# Shaping an antibody against an iron-only hydrogenase system regulator

The surface this antibody Fv covers on the bacterial iron-only hydrogenase system regulator runs from a helix, through a short loop, onto several strands that mix hydrophobic and charged side chains.

Target sequence: MKKRIGSVAVVVDKREKVSDQINKILSKNAECIIGRMGIPSAEHGLSMISLIVEGTPDQIGAITGQLGNLPGVNLKSALTAVEVE

Starting design: VH: EVQLVQSGAEVKKPGASVKVSCKASGYTLTDYAMHWVRQAPGQGLEWIGGIILKWNDIKYRQKFQGRVTMTADTSTSTVYMELSSLRSEDTAVYYCARNLTIVNYYSGRPILGVWGQGTLVTVSS VL: DVQVTQSPSSLSASVGDRVTITCRSSQSLKLIILGNLLSWYLHKPGKAPQLLIYEASKRASGVPDRFSGSGSGTDFTLTISSLQPEDFATYYCMQSRYYPATFGQGTKVEIK

The predicted pose of the binder on its target:
Amino acid sequence: MKKRIGSVAVVVDKREKVSDQINKILSKNAECIIGRMGIPSAEHGLSMISLIVEGTPDQIGAITGQLGNLPGVNLKSALTAVEVE
Amino acid sequence: EVQLVQSGAEVKKPGASVKVSCKASGYTLTDYAMHWVRQAPGQGLEWIGGIILKWNDIKYRQKFQGRVTMTADTSTSTVYMELSSLRSEDTAVYYCARNLTIVNYYSGRPILGVWGQGTLVTVSS
Amino acid sequence: DVQVTQSPSSLSASVGDRVTITCRSSQSLKLIILGNLLSWYLHKPGKAPQLLIYEASKRASGVPDRFSGSGSGTDFTLTISSLQPEDFATYYCMQSRYYPATFGQGTKVEIK
């Protein structure tokens, strides 16, 4: 069992001003991101990114771990195991 | 109608820089990835890099890292590619190309649906 | 970088011929949701390239149905069922599953 597919919901407190750091993390891990949606900066104090991912547990864990280390970032993932050759 | 119109041909000496423009019309520049591809004389196509303005995401092929800069001006709907420290092997036709689909799909991976007319850059001593 | 290799490098053909070009990738281009991230382009001297096929087998808008793509994983084929005068050109495959995106070396289709 080598691959996972699913989604990652990322909610960001804009007061922490981490959007450039988020974008850099996602850009560096782009090979396992197959879809990404976000609404341009909302007028509220929060923004959201929805990711569709396909990768190994390590690849996806790198994304969620790096994002989760940022201040004001909360995320949840919903992943299923798929054998991909 | 979606169109990409590039700046005109350039002749440069080794060591100089060139900045090629690509003016987009018929769509919202931030919704689609823009890529740059070149073809040197007698050679195949080579992907240089791409920019996704919505996410401030810029990727360069490793061999160009440090010499290429991609920027955009949304007020004029124009994307730029600047290549510095030019060498004779940089002589090529440079194309801008927009992705087929909005950036949400494929996460901006290049599927090159709309092309500019090309810009010949000649580097000679 | 992921290598994509086309075969043949060139061929000579007559109008009406069936033409087959292959593209082989050093890594699988297959994703479960998005399919095979392999596209085909047509390029004539002095013109911009033109997208023909994406996701290995989907024809781009306005592309005649004599063009078809097939294959999965590492092996892909572009077929022109009945070559027309406007089809004499160089054809490129490109993989876009991995960064950097990489083109094949091209296949020149010449008039016999």

All structures and outcomes here come from computation, not experiment. Binder residues carry a VH or VL label and are numbered sequentially along each chain; unlabelled residues are the target's. Each round is compared with the baseline, the best design so far.

At the start, CDR-H2 meets the helix at Asn23 and Ser27, while CDR-H3 pairs with the backbone of Ile34 and Arg36. CDR-L1 covers the strands around Glu54, and CDR-L3 lies beside Glu31.

## The central strand and its neighbours

Suppose the first round introduces VH Asn104Thr and VL Ile33Leu/Tyr98Asn. Would the Fv become a poorer binder? No, it is predicted to be about as good, and the baseline stays.

VL Leu33 rests against Ile34 as isoleucine does, and VL Asn98 hydrogen-bonds to Glu31, which the tyrosine only grazes. VH Thr104, however, lacks the earlier backbone bond to Arg36, so gains and losses may cancel.

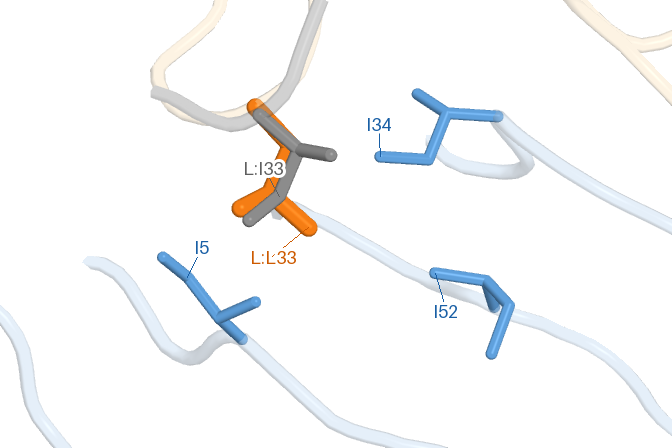
VL Ile33Leu, with the old side chain in gray, the new one in orange, and target Ile5, Ile34 and Ile52 in blue. Throughout, dashed lines are the polar contacts of just the one model drawn; the text goes by what most predictions agree on, which may be fewer bonds.

Does VH Ser107Met with VL Ile33Leu/Tyr98Asn strengthen or weaken the complex? It strengthens the modelled complex, and all three mutations enter the baseline.

VH Ser107 touches Ile33 and Ile34, whereas the longer, flexible methionine reaches Leu26, Ala30, Ile33 and Arg36. VL Leu33 adds contact with Ile5, and VL Asn98 again bonds to Glu31. Since the same VL pair brings no net gain in the previous round, methionine covering this largely hydrophobic patch is the likeliest cause.

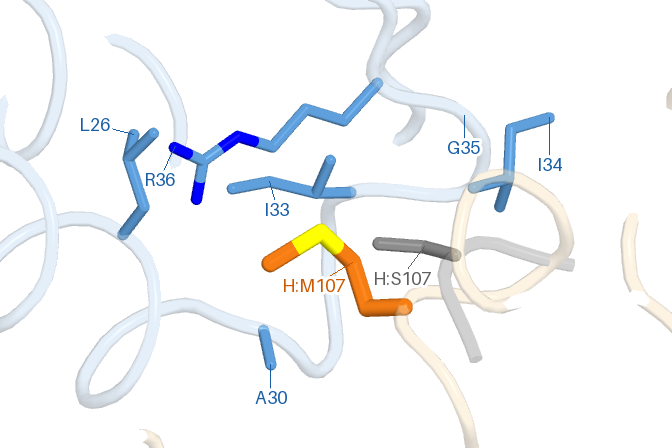
VH Ser107Met among target Leu26, Ala30, Ile33 and Arg36.

If the baseline acquires VH Trp55Tyr/Asn104Gly, which way would binding move? Downward, by prediction.

VH Tyr55 still lies against Arg36. VH Gly104 keeps the backbone pairing with that residue but loses asparagine's additional hydrogen bond, and VH Met107 leaves Leu26 and Ala30. Glycine may loosen the loop, though its effect is not isolated.

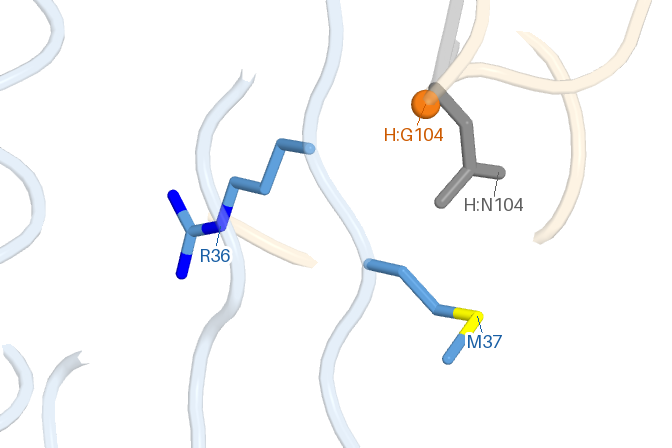
VH Asn104Gly beside target Arg36 and Met37.

## The strands around Glu54

Is binding preserved in the VL Ile32Ser/Tyr99Phe variant? Yes, predicted binding is essentially preserved, and the baseline is unchanged.

VL Ser32 gives up packing against Glu54, Val82 and Val84 but retains the backbone bond to Glu54. VL Phe99 loses the bond to Glu31. These contacts may be dispensable, or new CDR-H2 packing against Asn23 and Ser27 may compensate.

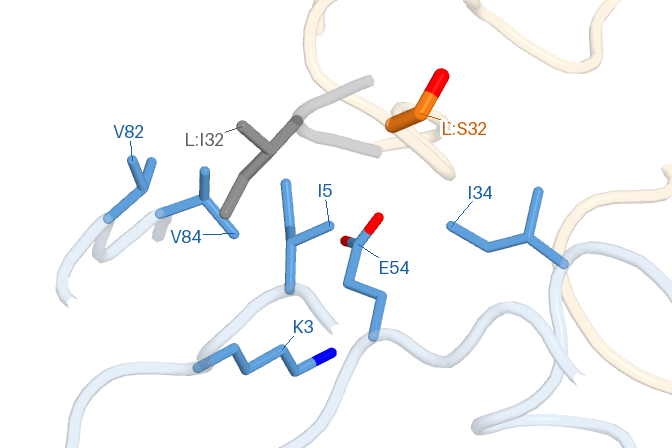
VL Ile32Ser near target Ile5, Glu54, Val82 and Val84.

The VL Leu31Glu/Ile32Val/Leu34His variant and the baseline bind about equally: true or false? False; the variant is predicted to bind far worse.

VL Glu31 puts a negative charge beside Glu54, where leucine offers neutral packing, so repulsion is a plausible contributor. VL Val32 no longer reaches Val82, while VL His34 stays on Ile34. Across the interface, VH Tyr106 loses its backbone pairing with Ile34.

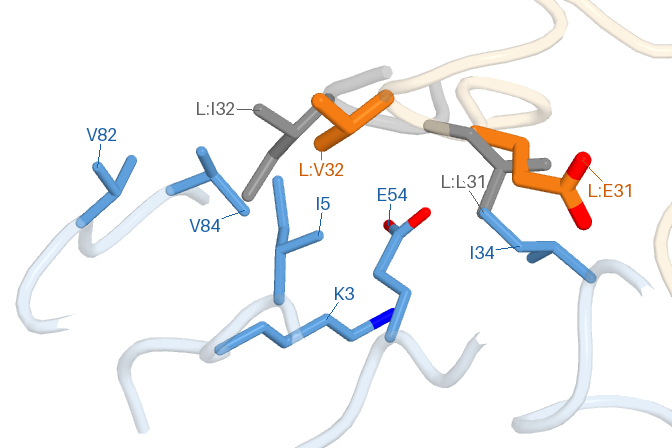
VL Leu31Glu/Ile32Val with target Ile5, Ile34, Glu54 and Val84.

Suppose VL Leu31Tyr/Ile32Trp/Arg97His is present. Would this be a poorer binder? Yes, the prediction is a poorer one.

VL Tyr31 adds a bond to the Glu31 backbone, but VL His97 loses arginine's bond there, even as it removes a positive charge near Lys3. VL Trp32 trades packing against Glu54 and Val82 for Ile5, which VL Leu33 no longer touches. The larger rings may crowd CDR-L1.

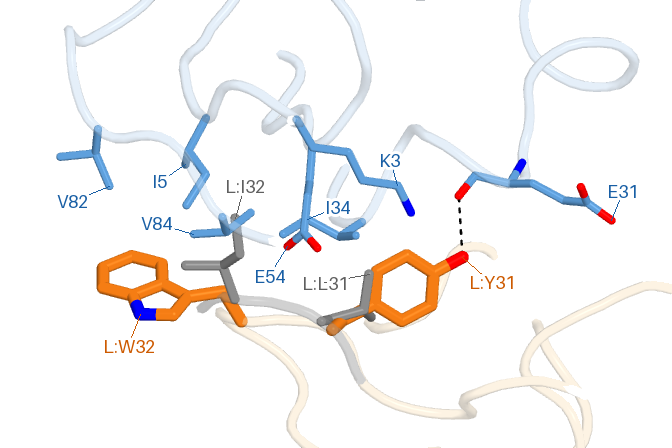
VL Leu31Tyr/Ile32Trp with target Ile5, Glu31, Ile34 and Glu54.

## The helix, the loop and the adjoining strands

Does VH Lys59Thr/Arg109Tyr strengthen or weaken the complex? It greatly weakens the predicted complex.

In the baseline, VH Lys59 bonds to Ser27, and VH Arg109 to the backbone of Ala30 and Ile33. The variant cannot be placed reliably on the target, so its contacts are unknown. Losing long hydrogen-bond donors suited to backbone carbonyls is a possible explanation.

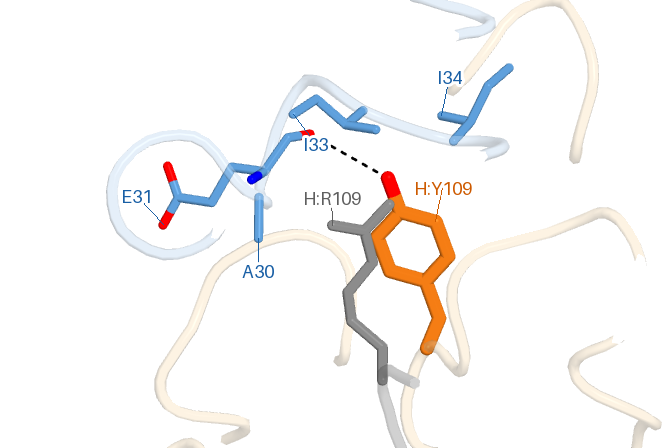
VH Arg109Tyr beside target Ala30, Glu31, Ile33 and Ile34.

With VH Tyr105Val and VL Leu31His added to the baseline, where would binding go? Sharply downward, the model suggests.

No dependable binding arrangement emerges. VL Leu31 normally lies against Ile34 and Glu54, which a more polar histidine may do less well. VH Tyr105 only skims Ile34, so its target contacts offer little explanation, although it could support the loop's shape.

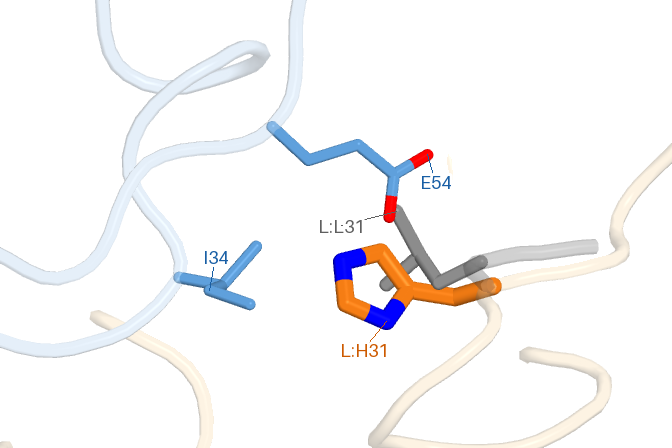
VL Leu31His beside target Ile34 and Glu54.

Does binding survive intact in the VH Lys59Asn/Met107Ile variant? No, computed binding is much reduced.

The mutations replace both a hydrogen-bond donor to Ser27 and the methionine spanning Leu26 and Ala30. Both new side chains are shorter and may fall short of these partners, but the variant's position is too uncertain to tell.

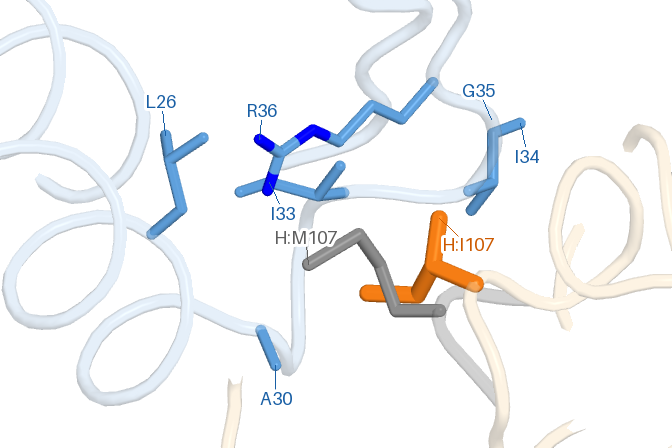
VH Met107Ile among target Leu26, Ala30, Ile33 and Arg36.

True or false: VH Arg109Glu with VL Asn98Val binds about as well as the baseline? False; it is expected to bind far worse.

VH Glu109 cannot donate arginine's hydrogen bonds to the Ala30 and Ile33 backbone, and it brings an acid toward Glu31. VL Val98 touches Glu31 without bonding to it. CDR-H3 also loses its backbone pairing with Ile34 and Arg36, suggesting that the loop contacts help hold it in register.

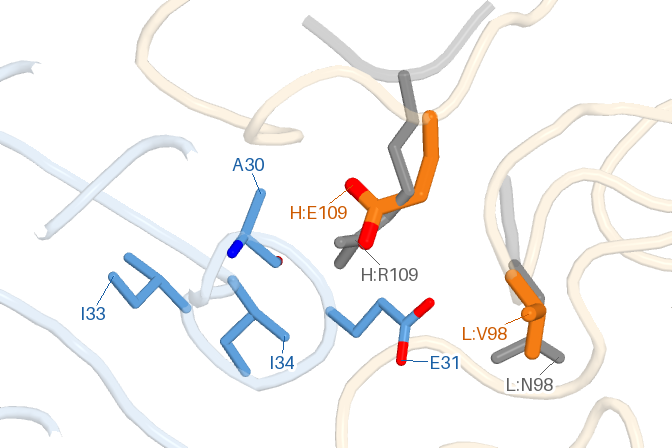
VH Arg109Glu and VL Asn98Val near target Ala30, Glu31 and Ile33.

Suppose a round combines VH Met107Ile with VL Lys30Tyr. Would the binder become poorer? Yes, it is modelled as poorer.

VL position 30 only brushes Glu54 with either residue. VH Ile107 keeps Ala30 and Ile33 and adds Gly35, but misses Leu26 and Arg36, and VH Tyr106 loses its backbone bond to Ile34. A short, branched side chain seems to fit this patch less well than methionine.

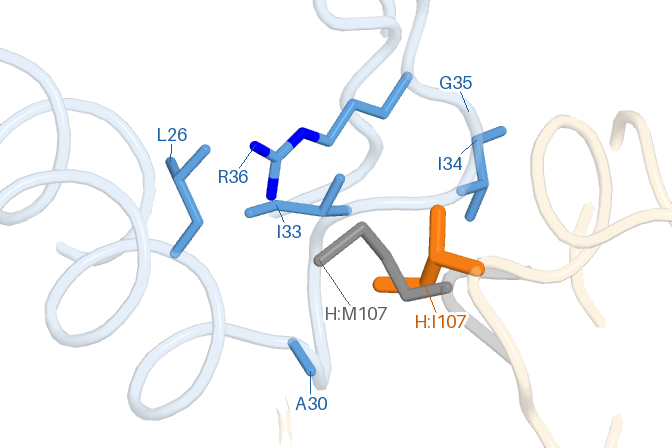
VH Met107Ile with target Leu26, Ala30, Ile33, Gly35 and Arg36.

Is the complex strengthened or weakened by VH Trp55Glu/Tyr106Ile with VL Arg97Glu? It is severely weakened in the prediction.

Glutamates might seem to complement Arg36 and Lys3, yet the variant finds no convincing placement. The original residues supply aromatic packing against Arg36, backbone pairing with Ile34 and a bond to the Glu31 backbone. Charge matching apparently cannot offset the combined disturbance.

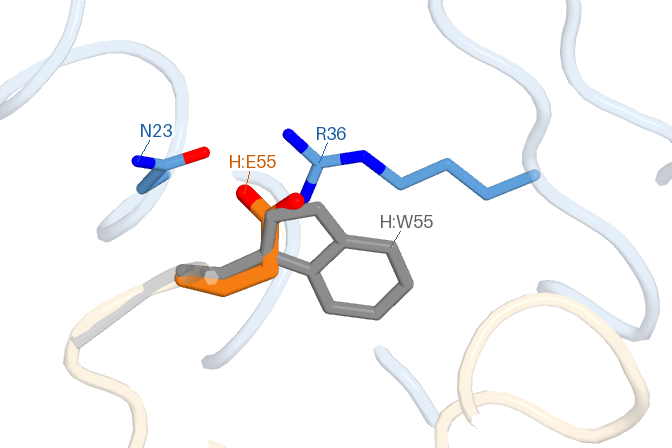
VH Trp55Glu near target Asn23 and Arg36, with the variant superimposed on the baseline's pose.

If the baseline takes on VH Asp57Phe/Tyr106Phe and VL Ile32Val, which direction would binding move? Steeply downward, according to the model.

VH Phe57 touches Ser27 and Ala30 but cannot make aspartate's hydrogen bond. VH Lys59 also loses a bond to Ser27, and VH Met107 leaves Leu26 and Ala30. VH Phe106 keeps its backbone pairing, while VL Val32 exchanges Val82 for Ile5. The losses cluster near the helix, hinting that Ser27 needs polar partners.

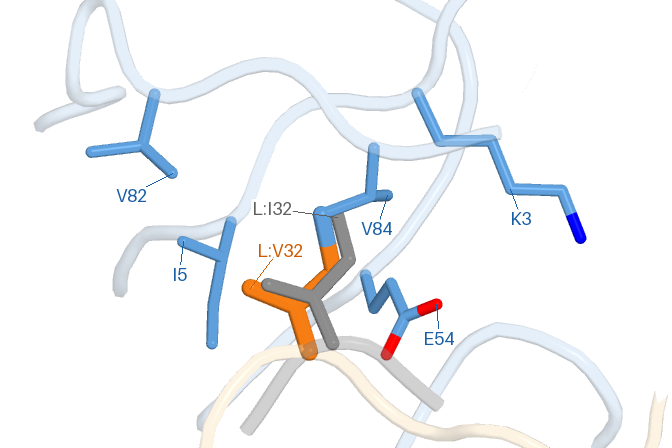
VL Ile32Val near target Ile5, Glu54, Val82 and Val84.

Is binding preserved with VH Trp55Glu/Tyr105Val/Met107Trp? No, it is predicted to fall a long way.

The ring against Arg36 disappears, as does the tyrosine grazing Ile34, and a rigid, bulky side chain replaces the methionine beside Leu26. Without a trustworthy model of the complex, lost packing cannot be distinguished from crowding or a change in loop shape.

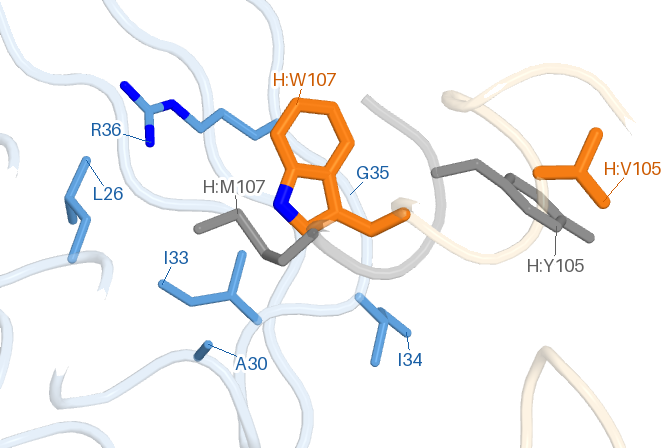
VH Tyr105Val/Met107Trp with target Leu26, Ala30, Ile34 and Arg36.

## Across the sheet from Arg36 to Glu54

VH Asn104Thr with VL Leu34Gly binds about the same as the baseline: true or false? False; it is predicted to bind better, and both mutations join the baseline.

VH Thr104 keeps the backbone pairing with Arg36, though not asparagine's extra bond, and VL Gly34 gives up contact with Ile34. The gains are nearby: VH Tyr106 settles against Ile34, VL Ile32 reaches Ile5, and VL Leu33 makes a backbone bond to Glu54. Glycine may let CDR-L1 seat better, but neither mutation is tested alone.

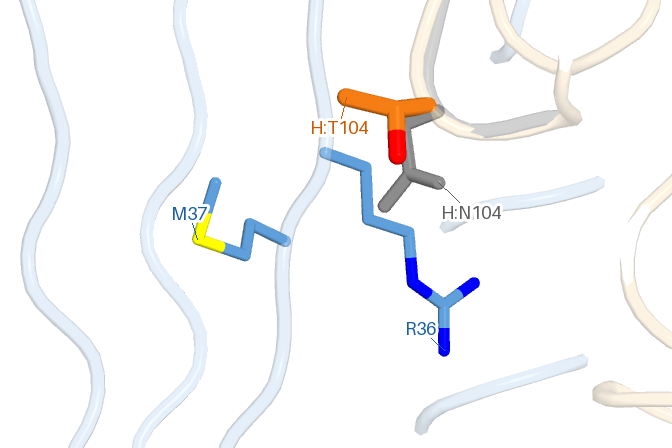
VH Asn104Thr beside target Arg36 and Met37.

Suppose this baseline carries VH Thr104Ile and VL Ile32Met. Would it bind more poorly? Yes, its computed binding is poorer.

Both positions keep their backbone bonds, but VL Met32 loses Ile5, Val82 and Val84. Because serine there is tolerated in an earlier round, lost packing may not be the whole explanation. Methionine's length or the removal of the VH Thr104 hydroxyl could also matter.

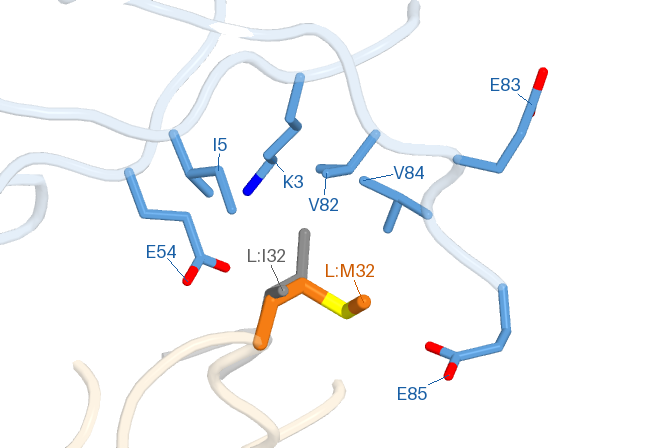
VL Ile32Met near target Ile5, Glu54, Val82 and Val84.

Does VH Lys59Tyr with VL Ile32Leu/Leu33Ile strengthen or weaken the complex? It weakens the modelled complex by a wide margin.

VH Tyr59 still bonds to Ser27 but loses lysine's bond to its backbone. VL Leu32 drops Ile5, while VL Ile33 keeps the existing contacts. VH Tyr106 and VL Leu31 lose packing against Ile34 and Glu54, respectively. These modest changes do not fully explain so large a fall.

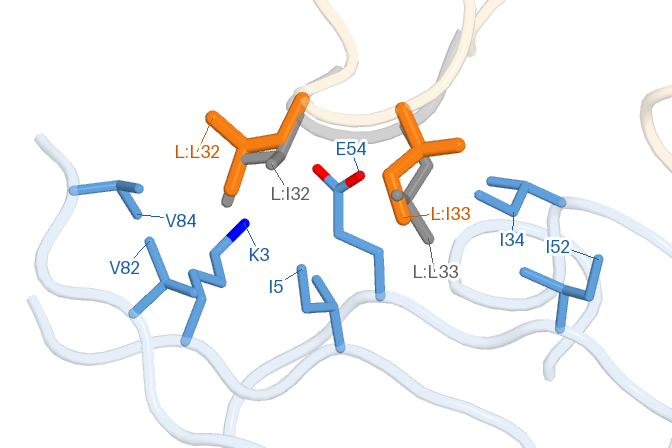
VL Ile32Leu/Leu33Ile among target Ile5, Ile34, Ile52 and Glu54.

If the baseline acquires VH Tyr105Leu and VL Lys30His/Leu33Trp, which way would binding go? Downward is the prediction.

VH Leu105 and VL His30 remain peripheral, like the residues they replace. VL Trp33 still covers Ile5 and Ile34 but loses the backbone bond to Glu54, and VL Leu31 comes away from Ile34 and Glu54. The large ring may displace CDR-L1.

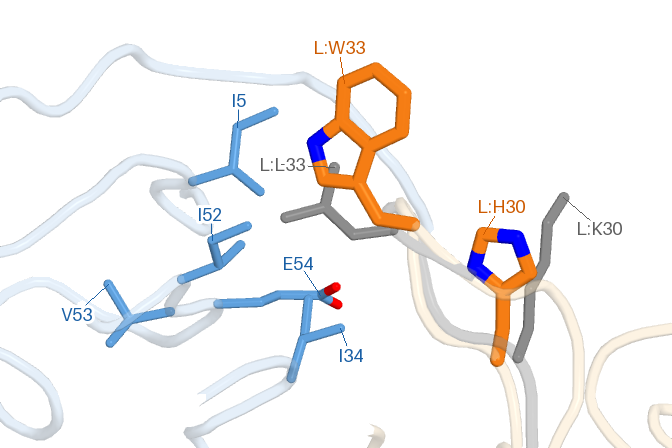
VL Lys30His/Leu33Trp with target Ile5, Ile34, Ile52 and Glu54.

## The whole interface

The best design combines VH Asn104Thr/Ser107Met with VL Ile33Leu/Leu34Gly/Tyr98Asn. It is predicted to bind far better than the starting design, and its interface is modelled with confidence.

Final sequence: VH: EVQLVQSGAEVKKPGASVKVSCKASGYTLTDYAMHWVRQAPGQGLEWIGGIILKWNDIKYRQKFQGRVTMTADTSTSTVYMELSSLRSEDTAVYYCARNLTIVTYYMGRPILGVWGQGTLVTVSS VL: DVQVTQSPSSLSASVGDRVTITCRSSQSLKLILGGNLLSWYLHKPGKAPQLLIYEASKRASGVPDRFSGSGSGTDFTLTISSLQPEDFATYYCMQSRNYPATFGQGTKVEIK

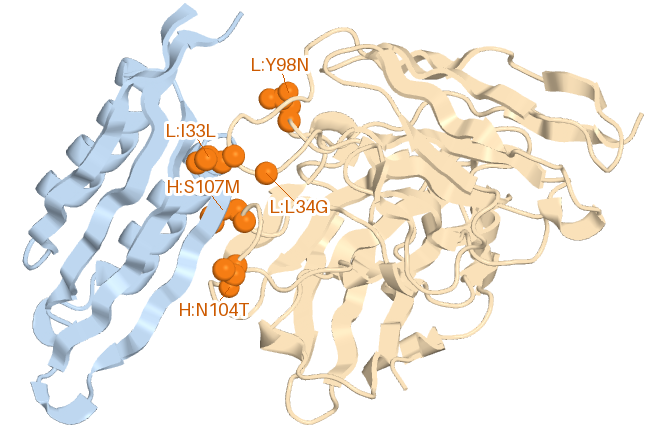
The final complex, with the target in pale blue, the binder in pale orange, and side chains that differ from the start as orange spheres.

The predictions favor a CDR-H3 that pairs with the backbone of Arg36 and Ile34 through VH Thr104 and VH Tyr106, while a long, flexible hydrophobic residue, VH Met107, reaches Leu26, Ala30 and Ile33. Around it they favor hydrogen-bonding side chains: VH Asp57 and VH Lys59 for Ser27, VH Arg109 for the loop backbone, and VL Asn98 for Glu31. An aromatic residue at VH 55 covers Arg36.

On the VL side, they favor medium-sized aliphatic residues at positions 31 to 33, backbone bonds to Glu54, and glycine at VL 34 in combination with VH Thr104. VL 32 can also accept serine, at least in one combination.

The changes to avoid, judged only from grouped mutations, are acids facing Glu31 or Glu54, bulky rings in CDR-L1, branched or oversized residues at VH 107, and loss of the hydrogen bonds to Ser27 and the loop. Every variant replacing VH Tyr105 also fares worse, so the predictions favor keeping it despite its slight contact with the target.